# Shaping a minibinder for methyltransferase MT3445

The target was the uncharacterized methyltransferase MT3445 from *Mycobacterium tuberculosis*.

Target sequence: MTCSRRDMSLSFGSAVGAYERGRPSYPPEAIDWLLPAAARRVLDLGAGTGKLTTRLVERGLDVVAVDPIPEMLDVLRAALPQTVALLGTAEEIPLDDNSVDAVLVAQAWHWVDPARAIPEVARVLRPGGRLGLVWNTRDERLGWVRELGEIIGRDGDPVRDRVTLPEPFTTVQRHQVEWTNYLTPQALIDLVASRSYCITSPAQVRTKTLDRVRQLLATHPALANSNGLALPYVTVCVRATLA

Starting binder: MTAFERRREDLRRAYRAGEITSRYRLLMELVVALFLYFFENNGEPLTIEEREELLDDFEVSPEEFNEFANSL

Backbone model:
Amino acid sequence: MTCSRRDMSLSFGSAVGAYERGRPSYPPEAIDWLLPAAARRVLDLGAGTGKLTTRLVERGLDVVAVDPIPEMLDVLRAALPQTVALLGTAEEIPLDDNSVDAVLVAQAWHWVDPARAIPEVARVLRPGGRLGLVWNTRDERLGWVRELGEIIGRDGDPVRDRVTLPEPFTTVQRHQVEWTNYLTPQALIDLVASRSYCITSPAQVRTKTLDRVRQLLATHPALANSNGLALPYVTVCVRATLA
Amino acid sequence: MTAFERRREDLRRAYRAGEITSRYRLLMELVVALFLYFFENNGEPLTIEEREELLDDFEVSPEEFNEFANSL
């Protein structure tokens, strides 16, 4: 017995939207640091469901969102109906030359092909424009957070720490913003269960991962008697200017 | 034909035709396909073997895919 296409489409879109809306946003300090002071038109490259896009629109910017996945853009358009949302990739950006003041990339830069993406980003930027990159990472300086990372996958990817931006980009600068996500033990379990890694994992891996998180929460000395958790994050930012 | 099966077939066709030139797009398409399967099957994901077969169709190792999914 097959589901109707309408029923399945509505259920999938709602699930993707709810899942992505539950992920952490970006601190205002990070966004302020990434953007040029006089920026007016900004490209959110790899926008997904529009988590960063929303923050940019709230600032009164003229935002273009680009993502290669139509379903992600459908969720974005529902949330931000006035925002231009285009199908495209970092390697083939569907914008004219010299059309934006800044290009921002959240979470995804280390997965693009820089030999192709750098020329495309440079092409769409106006002279003196800025490329900004941002990642949310869990702060593994705290022991239980490091142990969590061993269970669910580490945020401190050395590739992200080694991102370089070649010519024509100059004045590469880095910035970090520390913040804390306060949640209950059950909310942490729910957060882990909703991560892309956990959803896309085989059943045995998913079950083992969730069981290990429950065990950590039950037995770790820092957590065992707590009704609330302070999960520290570091938002890592990189920016560079088109020469 | 399920939304997952349709997506997989469309993706396989585009991949074989050389139309997917972005590794990021390919990996994201696989994430979406696995999301579709998961939600179509009441939260019951693919078996290890089925997942490996899917990834192998697109020349993606489980290690690369897991690293990608973790970065999202």

All structures and outcomes here were predicted computationally, and none has been tested by experiment.

## The binder's loops and first helix

The first variant was E44V/R51W. Binder Glu44 had no lasting target contact, while Arg51 hydrogen-bonded to the backbone of target Thr200 and lay against Pro202. The pair ranked slightly better and became the template, the design on which further variants were built. Trp51 kept both contacts, Val44 stayed free, and binder Leu46 gained a backbone hydrogen bond with target Ala203. Aromatic rings stack well on proline, though either substitution could have helped.

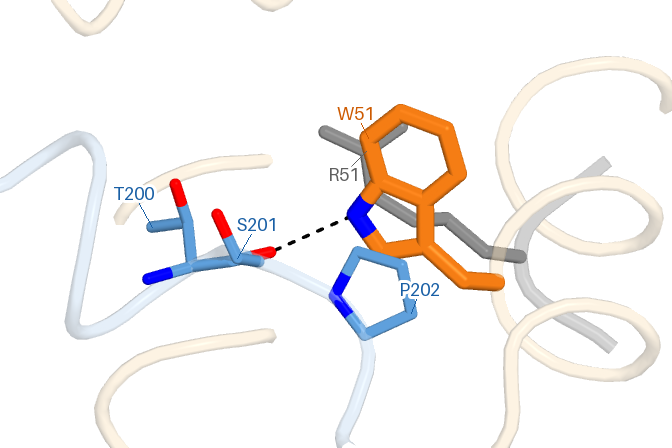
R51W beside target Thr200 and Pro202, with the old side chain gray, the new one orange and target residues blue. In every panel, a dashed line is a polar contact in that particular model; some don't hold up in repeat predictions, and the text doesn't count them.

R6Y replaced an arginine that grazed target Cys3. The ranking hardly moved, and the template stayed. Tyr6 reached target Met1, but a chain end is probably too mobile to offer much grip.

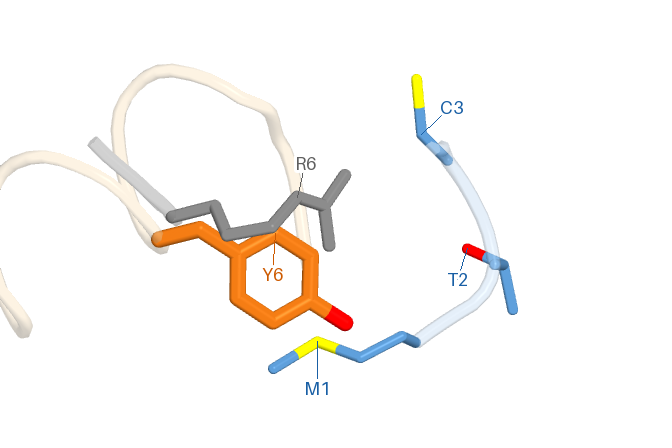
R6Y near target Met1, Thr2 and Cys3.

T21W/G43Y changed two loop residues: Thr21, whose backbone bonded to target Arg116, and Gly43, which had no regular partner. It ranked about level and was set aside. Trp21 spread over target Glu91, Glu92 and Arg116, perhaps only making up for the hydrogen bond it lost.

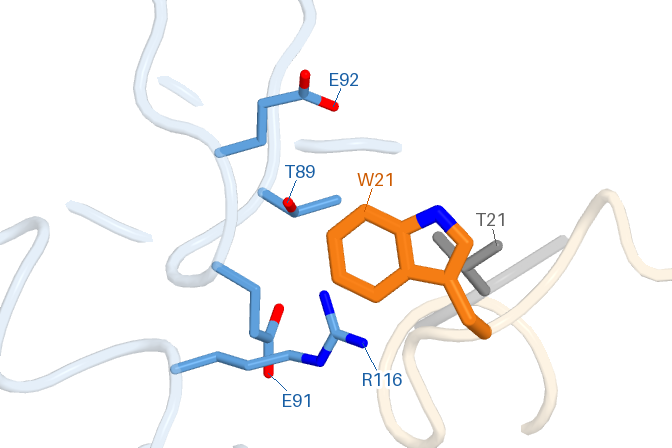
T21W with target Thr89, Glu91, Glu92 and Arg116.

## The second helix and its surroundings

In R23V/F35M, binder Arg23 had only brushed target Trp111, whereas Phe35 sat among target Ala15, Tyr19, Ser196, Ile199 and Thr200. Predicted binding was essentially unchanged, and neither substitution was kept. Met35 left Ser196 and Thr200 but reached target Val16, suggesting that a flexible hydrophobic chain can stand in for the ring.

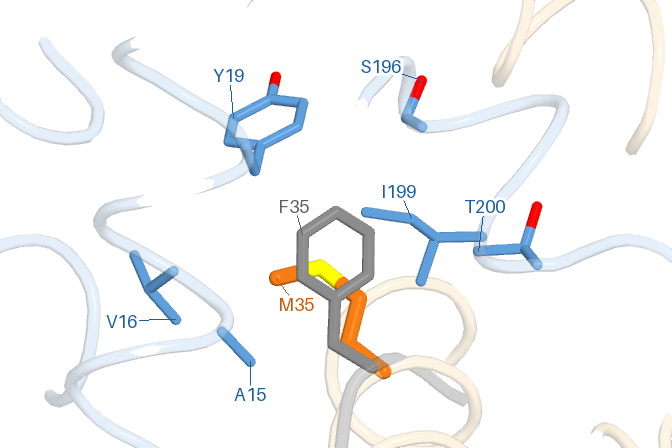
F35M among target Ala15, Val16, Tyr19 and Ile199.

A3M/F38E altered Ala3, which touched target Met8, and Phe38, which rested on target Ile199 and Arg206. This variant was predicted to destabilize the complex and was dropped. Met3 added contacts with target Cys3, Ser4 and Arg5, and Glu38 formed a salt bridge with Arg206 but left Ile199. An exposed ion pair may not repay lost hydrophobic packing, although the methionine could share the blame.

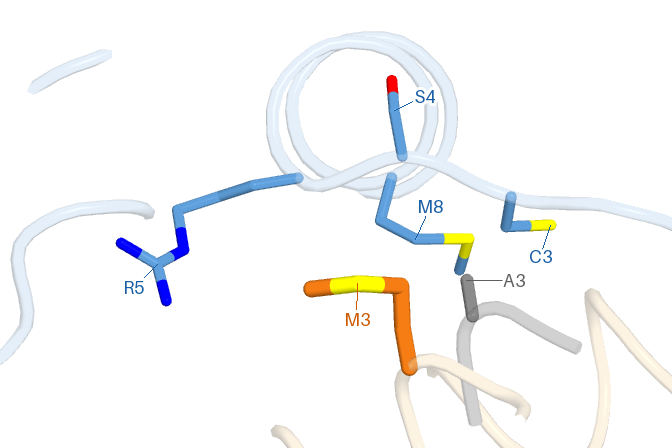
A3M beside target Cys3, Ser4, Arg5 and Met8.

A3R/T21W revisited the alanine on target Met8 and the threonine bonded to target Arg116. It ranked alongside the template, which was retained. Arg3 still touched Met8, and Trp21 repeated its apparently even trade of a hydrogen bond for packing.

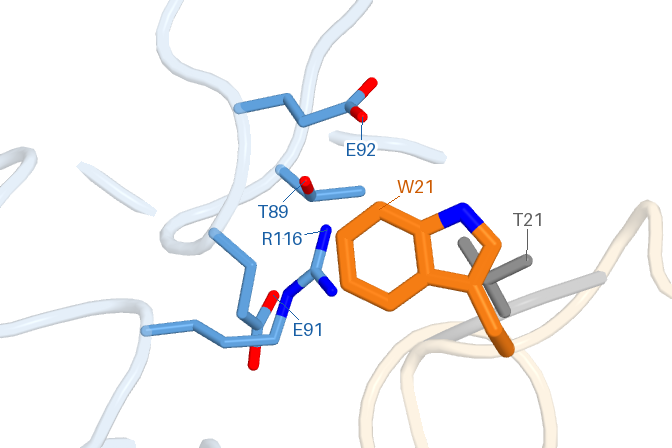
T21W near target Glu91, Glu92 and Arg116.

Next came R25E/P45G. Binder Arg25 had leaned on target Pro68, and Pro45, in a binder loop, on target Pro202 and Ala203. The variant was expected to be a stronger binder, and both substitutions entered the template. Glu25 kept the Pro68 contact, while Gly45 only skimmed target Ser201 and Ala203. No added contact explains the gain. Glycine may let the loop relax, or the charge reversal may suit the arginine-rich binder.

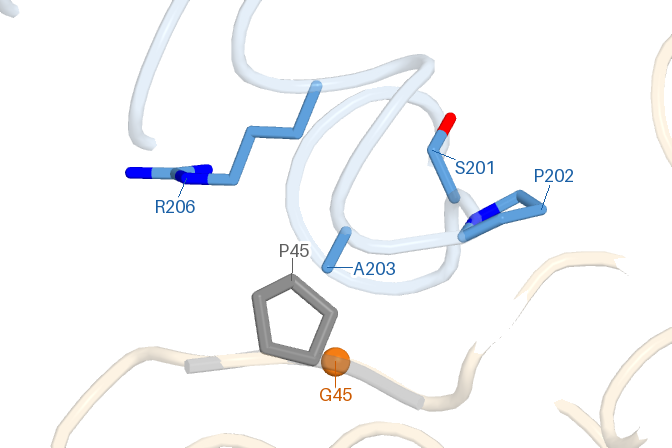
P45G next to target Ser201, Pro202, Ala203 and Arg206.

## Around target Thr200 and Trp111

W51Q removed the tryptophan that met target Thr200 and Pro202. The predicted complex was about as stable, and Trp51 stayed. Glutamine made the same hydrogen bond and packing contact, as arginine had, so donating to the Thr200 backbone may matter more than having a ring.

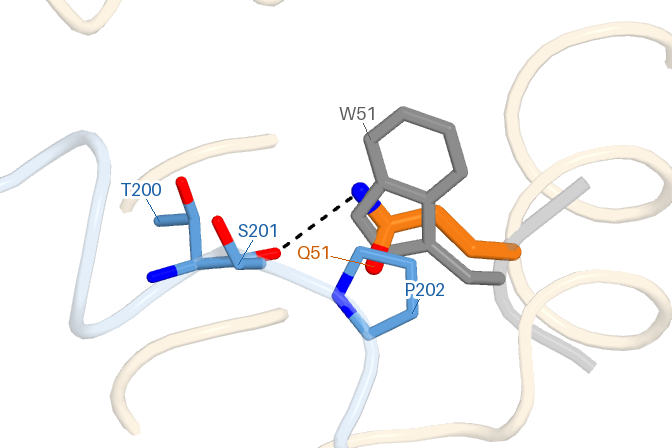
W51Q beside target Thr200, Ser201 and Pro202.

L34I/E67A changed Leu34, on target Thr200, and Glu67, on target Trp111. It ranked much the same and was not adopted. Both replacements kept those partners, suggesting that the Trp111 contact did not need the acidic group.

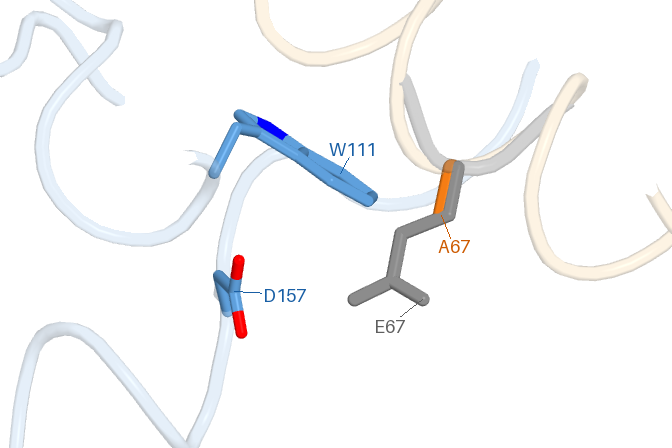
E67A with target Trp111 and Asp157.

F35W/N66Y enlarged Phe35, then against target Tyr19, Ser196, Ile199 and Thr200, and Asn66, against target Tyr197. No clear change in rank followed, so the template stood. Trp35 exchanged Ser196 and Thr200 for target Ala15 and Met72. Tyr66 stayed on Tyr197, but binder Ala69 and Asn70 lost touch with it, so the extra bulk seemingly just redistributed the packing.

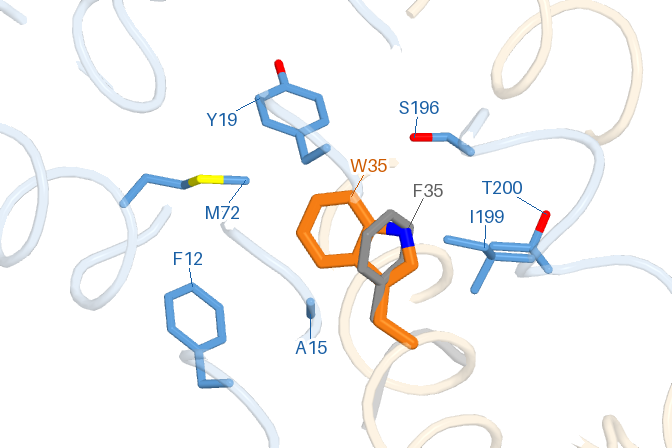
F35W among target Ala15, Tyr19, Met72 and Ile199.

R7K/E67A combined a change at Arg7, salt-bridged to target Glu71, with the trimming of Glu67 on target Trp111. A slightly better predicted binder resulted and became the template. Lys7 and Ala67 preserved those interactions, and binder Val32 reached Glu71, while binder Ser22 lost target Thr89 and Glu91. E67A had made no difference alongside L34I, which hints at a role for lysine, but R7K was never tried alone.

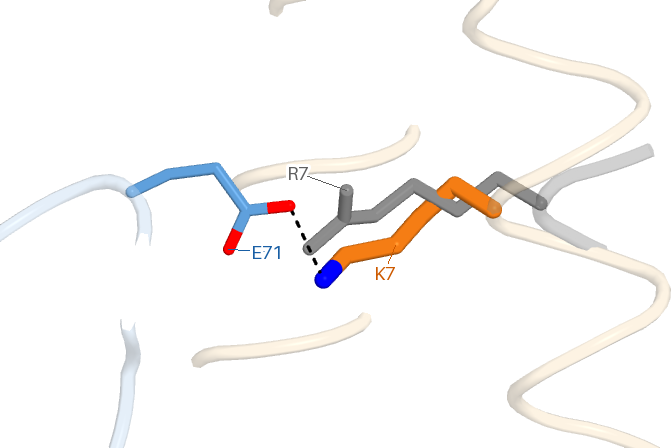
R7K facing target Glu71.

## The binder's tail and central contacts

L36W/S71H replaced Leu36, on target Phe12, and Ser71, which hydrogen-bonded to target Trp111 and, through its backbone, Gln107. The variant ranked about even and was left behind. Trp36 added target Met8 and Ser11, and His71 bonded to target Asp155 and Arg160. Both position 71 and binder Tyr24 lost Trp111, possibly cancelling those gains.

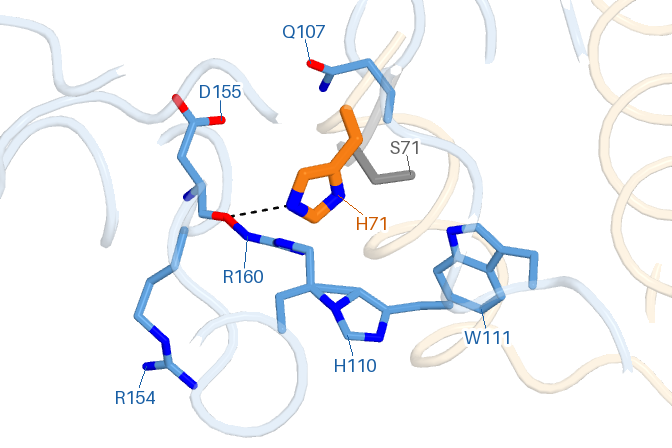
S71H with target Gln107, Trp111, Asp155 and Arg160.

F35K/L72N put polar residues in place of Phe35, in the largely hydrophobic patch around target Phe12, Tyr19 and Ile199, and Leu72, on target Ser196. Expected binding was similar, and the template was unchanged. Lys35 hydrogen-bonded to Ser196, and the Asn72 backbone to Tyr19. Lysine's long hydrocarbon stem probably preserved enough packing on Tyr19 and Ile199.

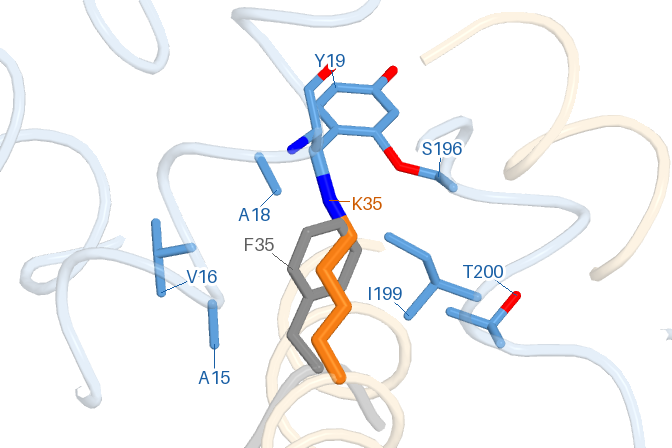
F35K among target Ala15, Tyr19, Ser196 and Ile199.

G45I placed a branched side chain where glycine had skimmed target Ser201 and Ala203. It ranked worse, so Gly45 remained. Ile45 pressed against target Pro202, Ala203 and Arg206, but binder Met28, Val32 and Phe39 lost target Met72, Phe12 and Ala15, respectively. Bulk in this loop may shift the second helix, a reading that also fits the earlier gain when proline was removed.

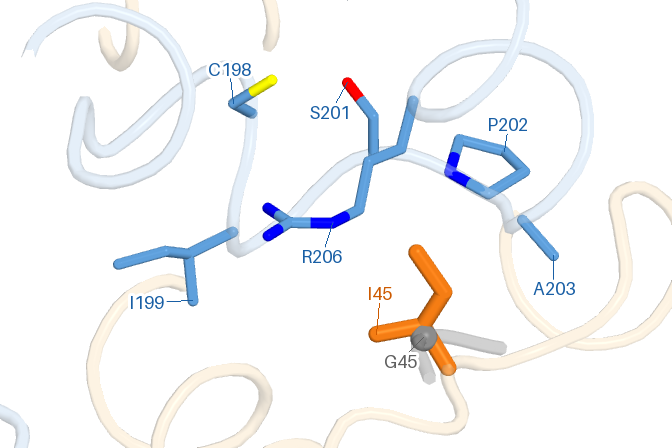
G45I beside target Pro202, Ala203 and Arg206.

W51Q/S71D altered Trp51, on target Thr200 and Pro202, and Ser71, bonded to target Gln107 and Trp111. With no appreciable shift in rank, neither was carried forward. Gln51 again kept its partners, and Asp71 added a hydrogen bond to target His110 and a salt bridge to Arg160. The cost of stripping water from these charges may have absorbed the benefit.

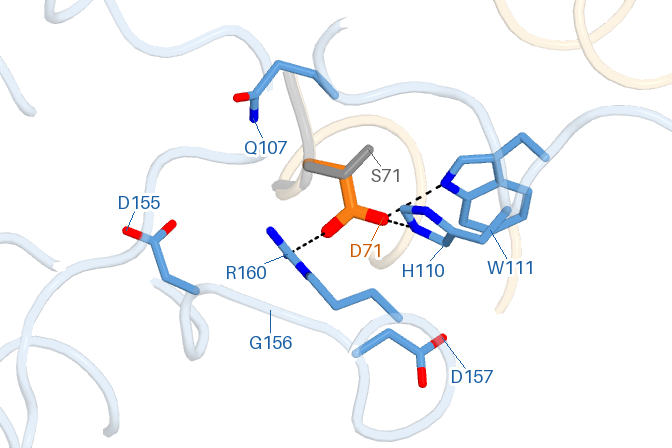
S71D with target Gln107, His110, Trp111 and Arg160.

## Helix positions behind and along the contact surface

L11A shortened a first-helix leucine with no persistent target contact. It was predicted to stabilize the complex slightly and joined the template. Ala11 was also out of reach, but binder Ser22 recovered target Thr89 and Glu91, Lys7 packed against target Glu71, and binder Glu29 no longer sat near that like charge. The effect was presumably indirect, through a small resettling of the helices.

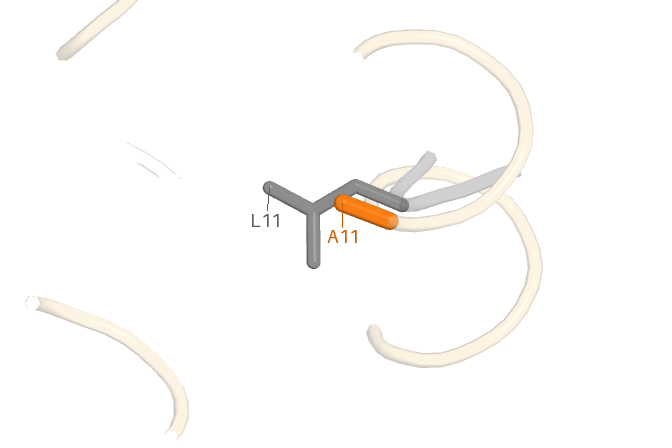
L11A, with no target residue near enough to be drawn.

R23M/E25T changed Arg23, at the fringe of target Trp111, and Glu25, on target Pro68. The ranking held steady, as did the template. Met23 and Thr25 made the same contacts as their predecessors, so a negative charge at position 25 seems unnecessary.

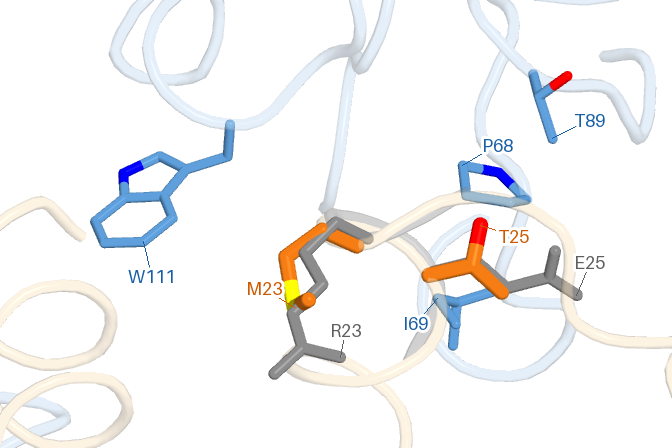
E25T and R23M with target Pro68, Ile69, Thr89 and Trp111.

A69F/N70R changed neighbors in the fourth helix. Ala69 had nestled against target Ser196 and Tyr197, while Asn70 touched target Gly153 and Tyr197 and hydrogen-bonded to Arg195 through both backbone and side chain. This was a far poorer predicted binder and was discarded. Phe69 added target Thr200, but Arg70 retained only Gly153. Losing the Arg195 bonds, bringing a positive charge near that arginine and crowding a snug site are all plausible causes, and the paired substitution cannot separate them.

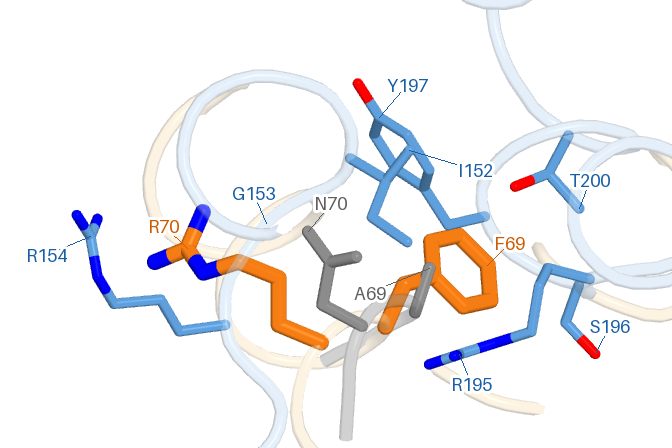
N70R and A69F with target Gly153, Arg195, Ser196, Tyr197 and Thr200.

## The interface as a whole

The best design carried R7K/L11A/R25E/E44V/P45G/R51W/E67A. It ranked far better than the starting binder, and its interface was predicted with confidence.

Its sequence: MTAFERKREDARRAYRAGEITSRYELLMELVVALFLYFFENNGVGLTIEEWEELLDDFEVSPEEFNAFANSL

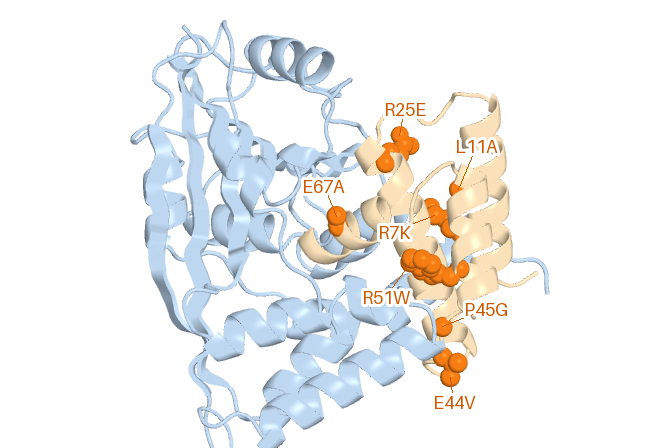
The whole final complex, with the target pale blue, the binder pale orange and side chains that differ from the start as orange spheres.

The predictions favor a largely hydrophobic face on the binder's second helix, with Tyr24 and Leu27 on target Trp111, Met28 on target Ile69 and Met72, Val32 and Leu36 on target Phe12, and Phe35 and Phe38 on target Ile199. Several of these were never varied, so their importance is inferred from contacts. Position 35 accepted various side chains with a long or broad nonpolar portion.

Around that face, the favored pattern has a positive residue at binder position 7 for target Glu71, a hydrogen-bond donor at 51 for the target Thr200 backbone, and small residues at 11 and 45. It also keeps binder Ala69 against target Ser196 and Tyr197, with Asn70 bonded to target Arg195.

The predictions argue against a bulky branched residue at 45, against enlarging 69 and 70 together, and against pairing glutamate at 38 with methionine at 3. Extra contacts from larger side chains seldom improved predicted binding, and they often came with losses elsewhere in the interface.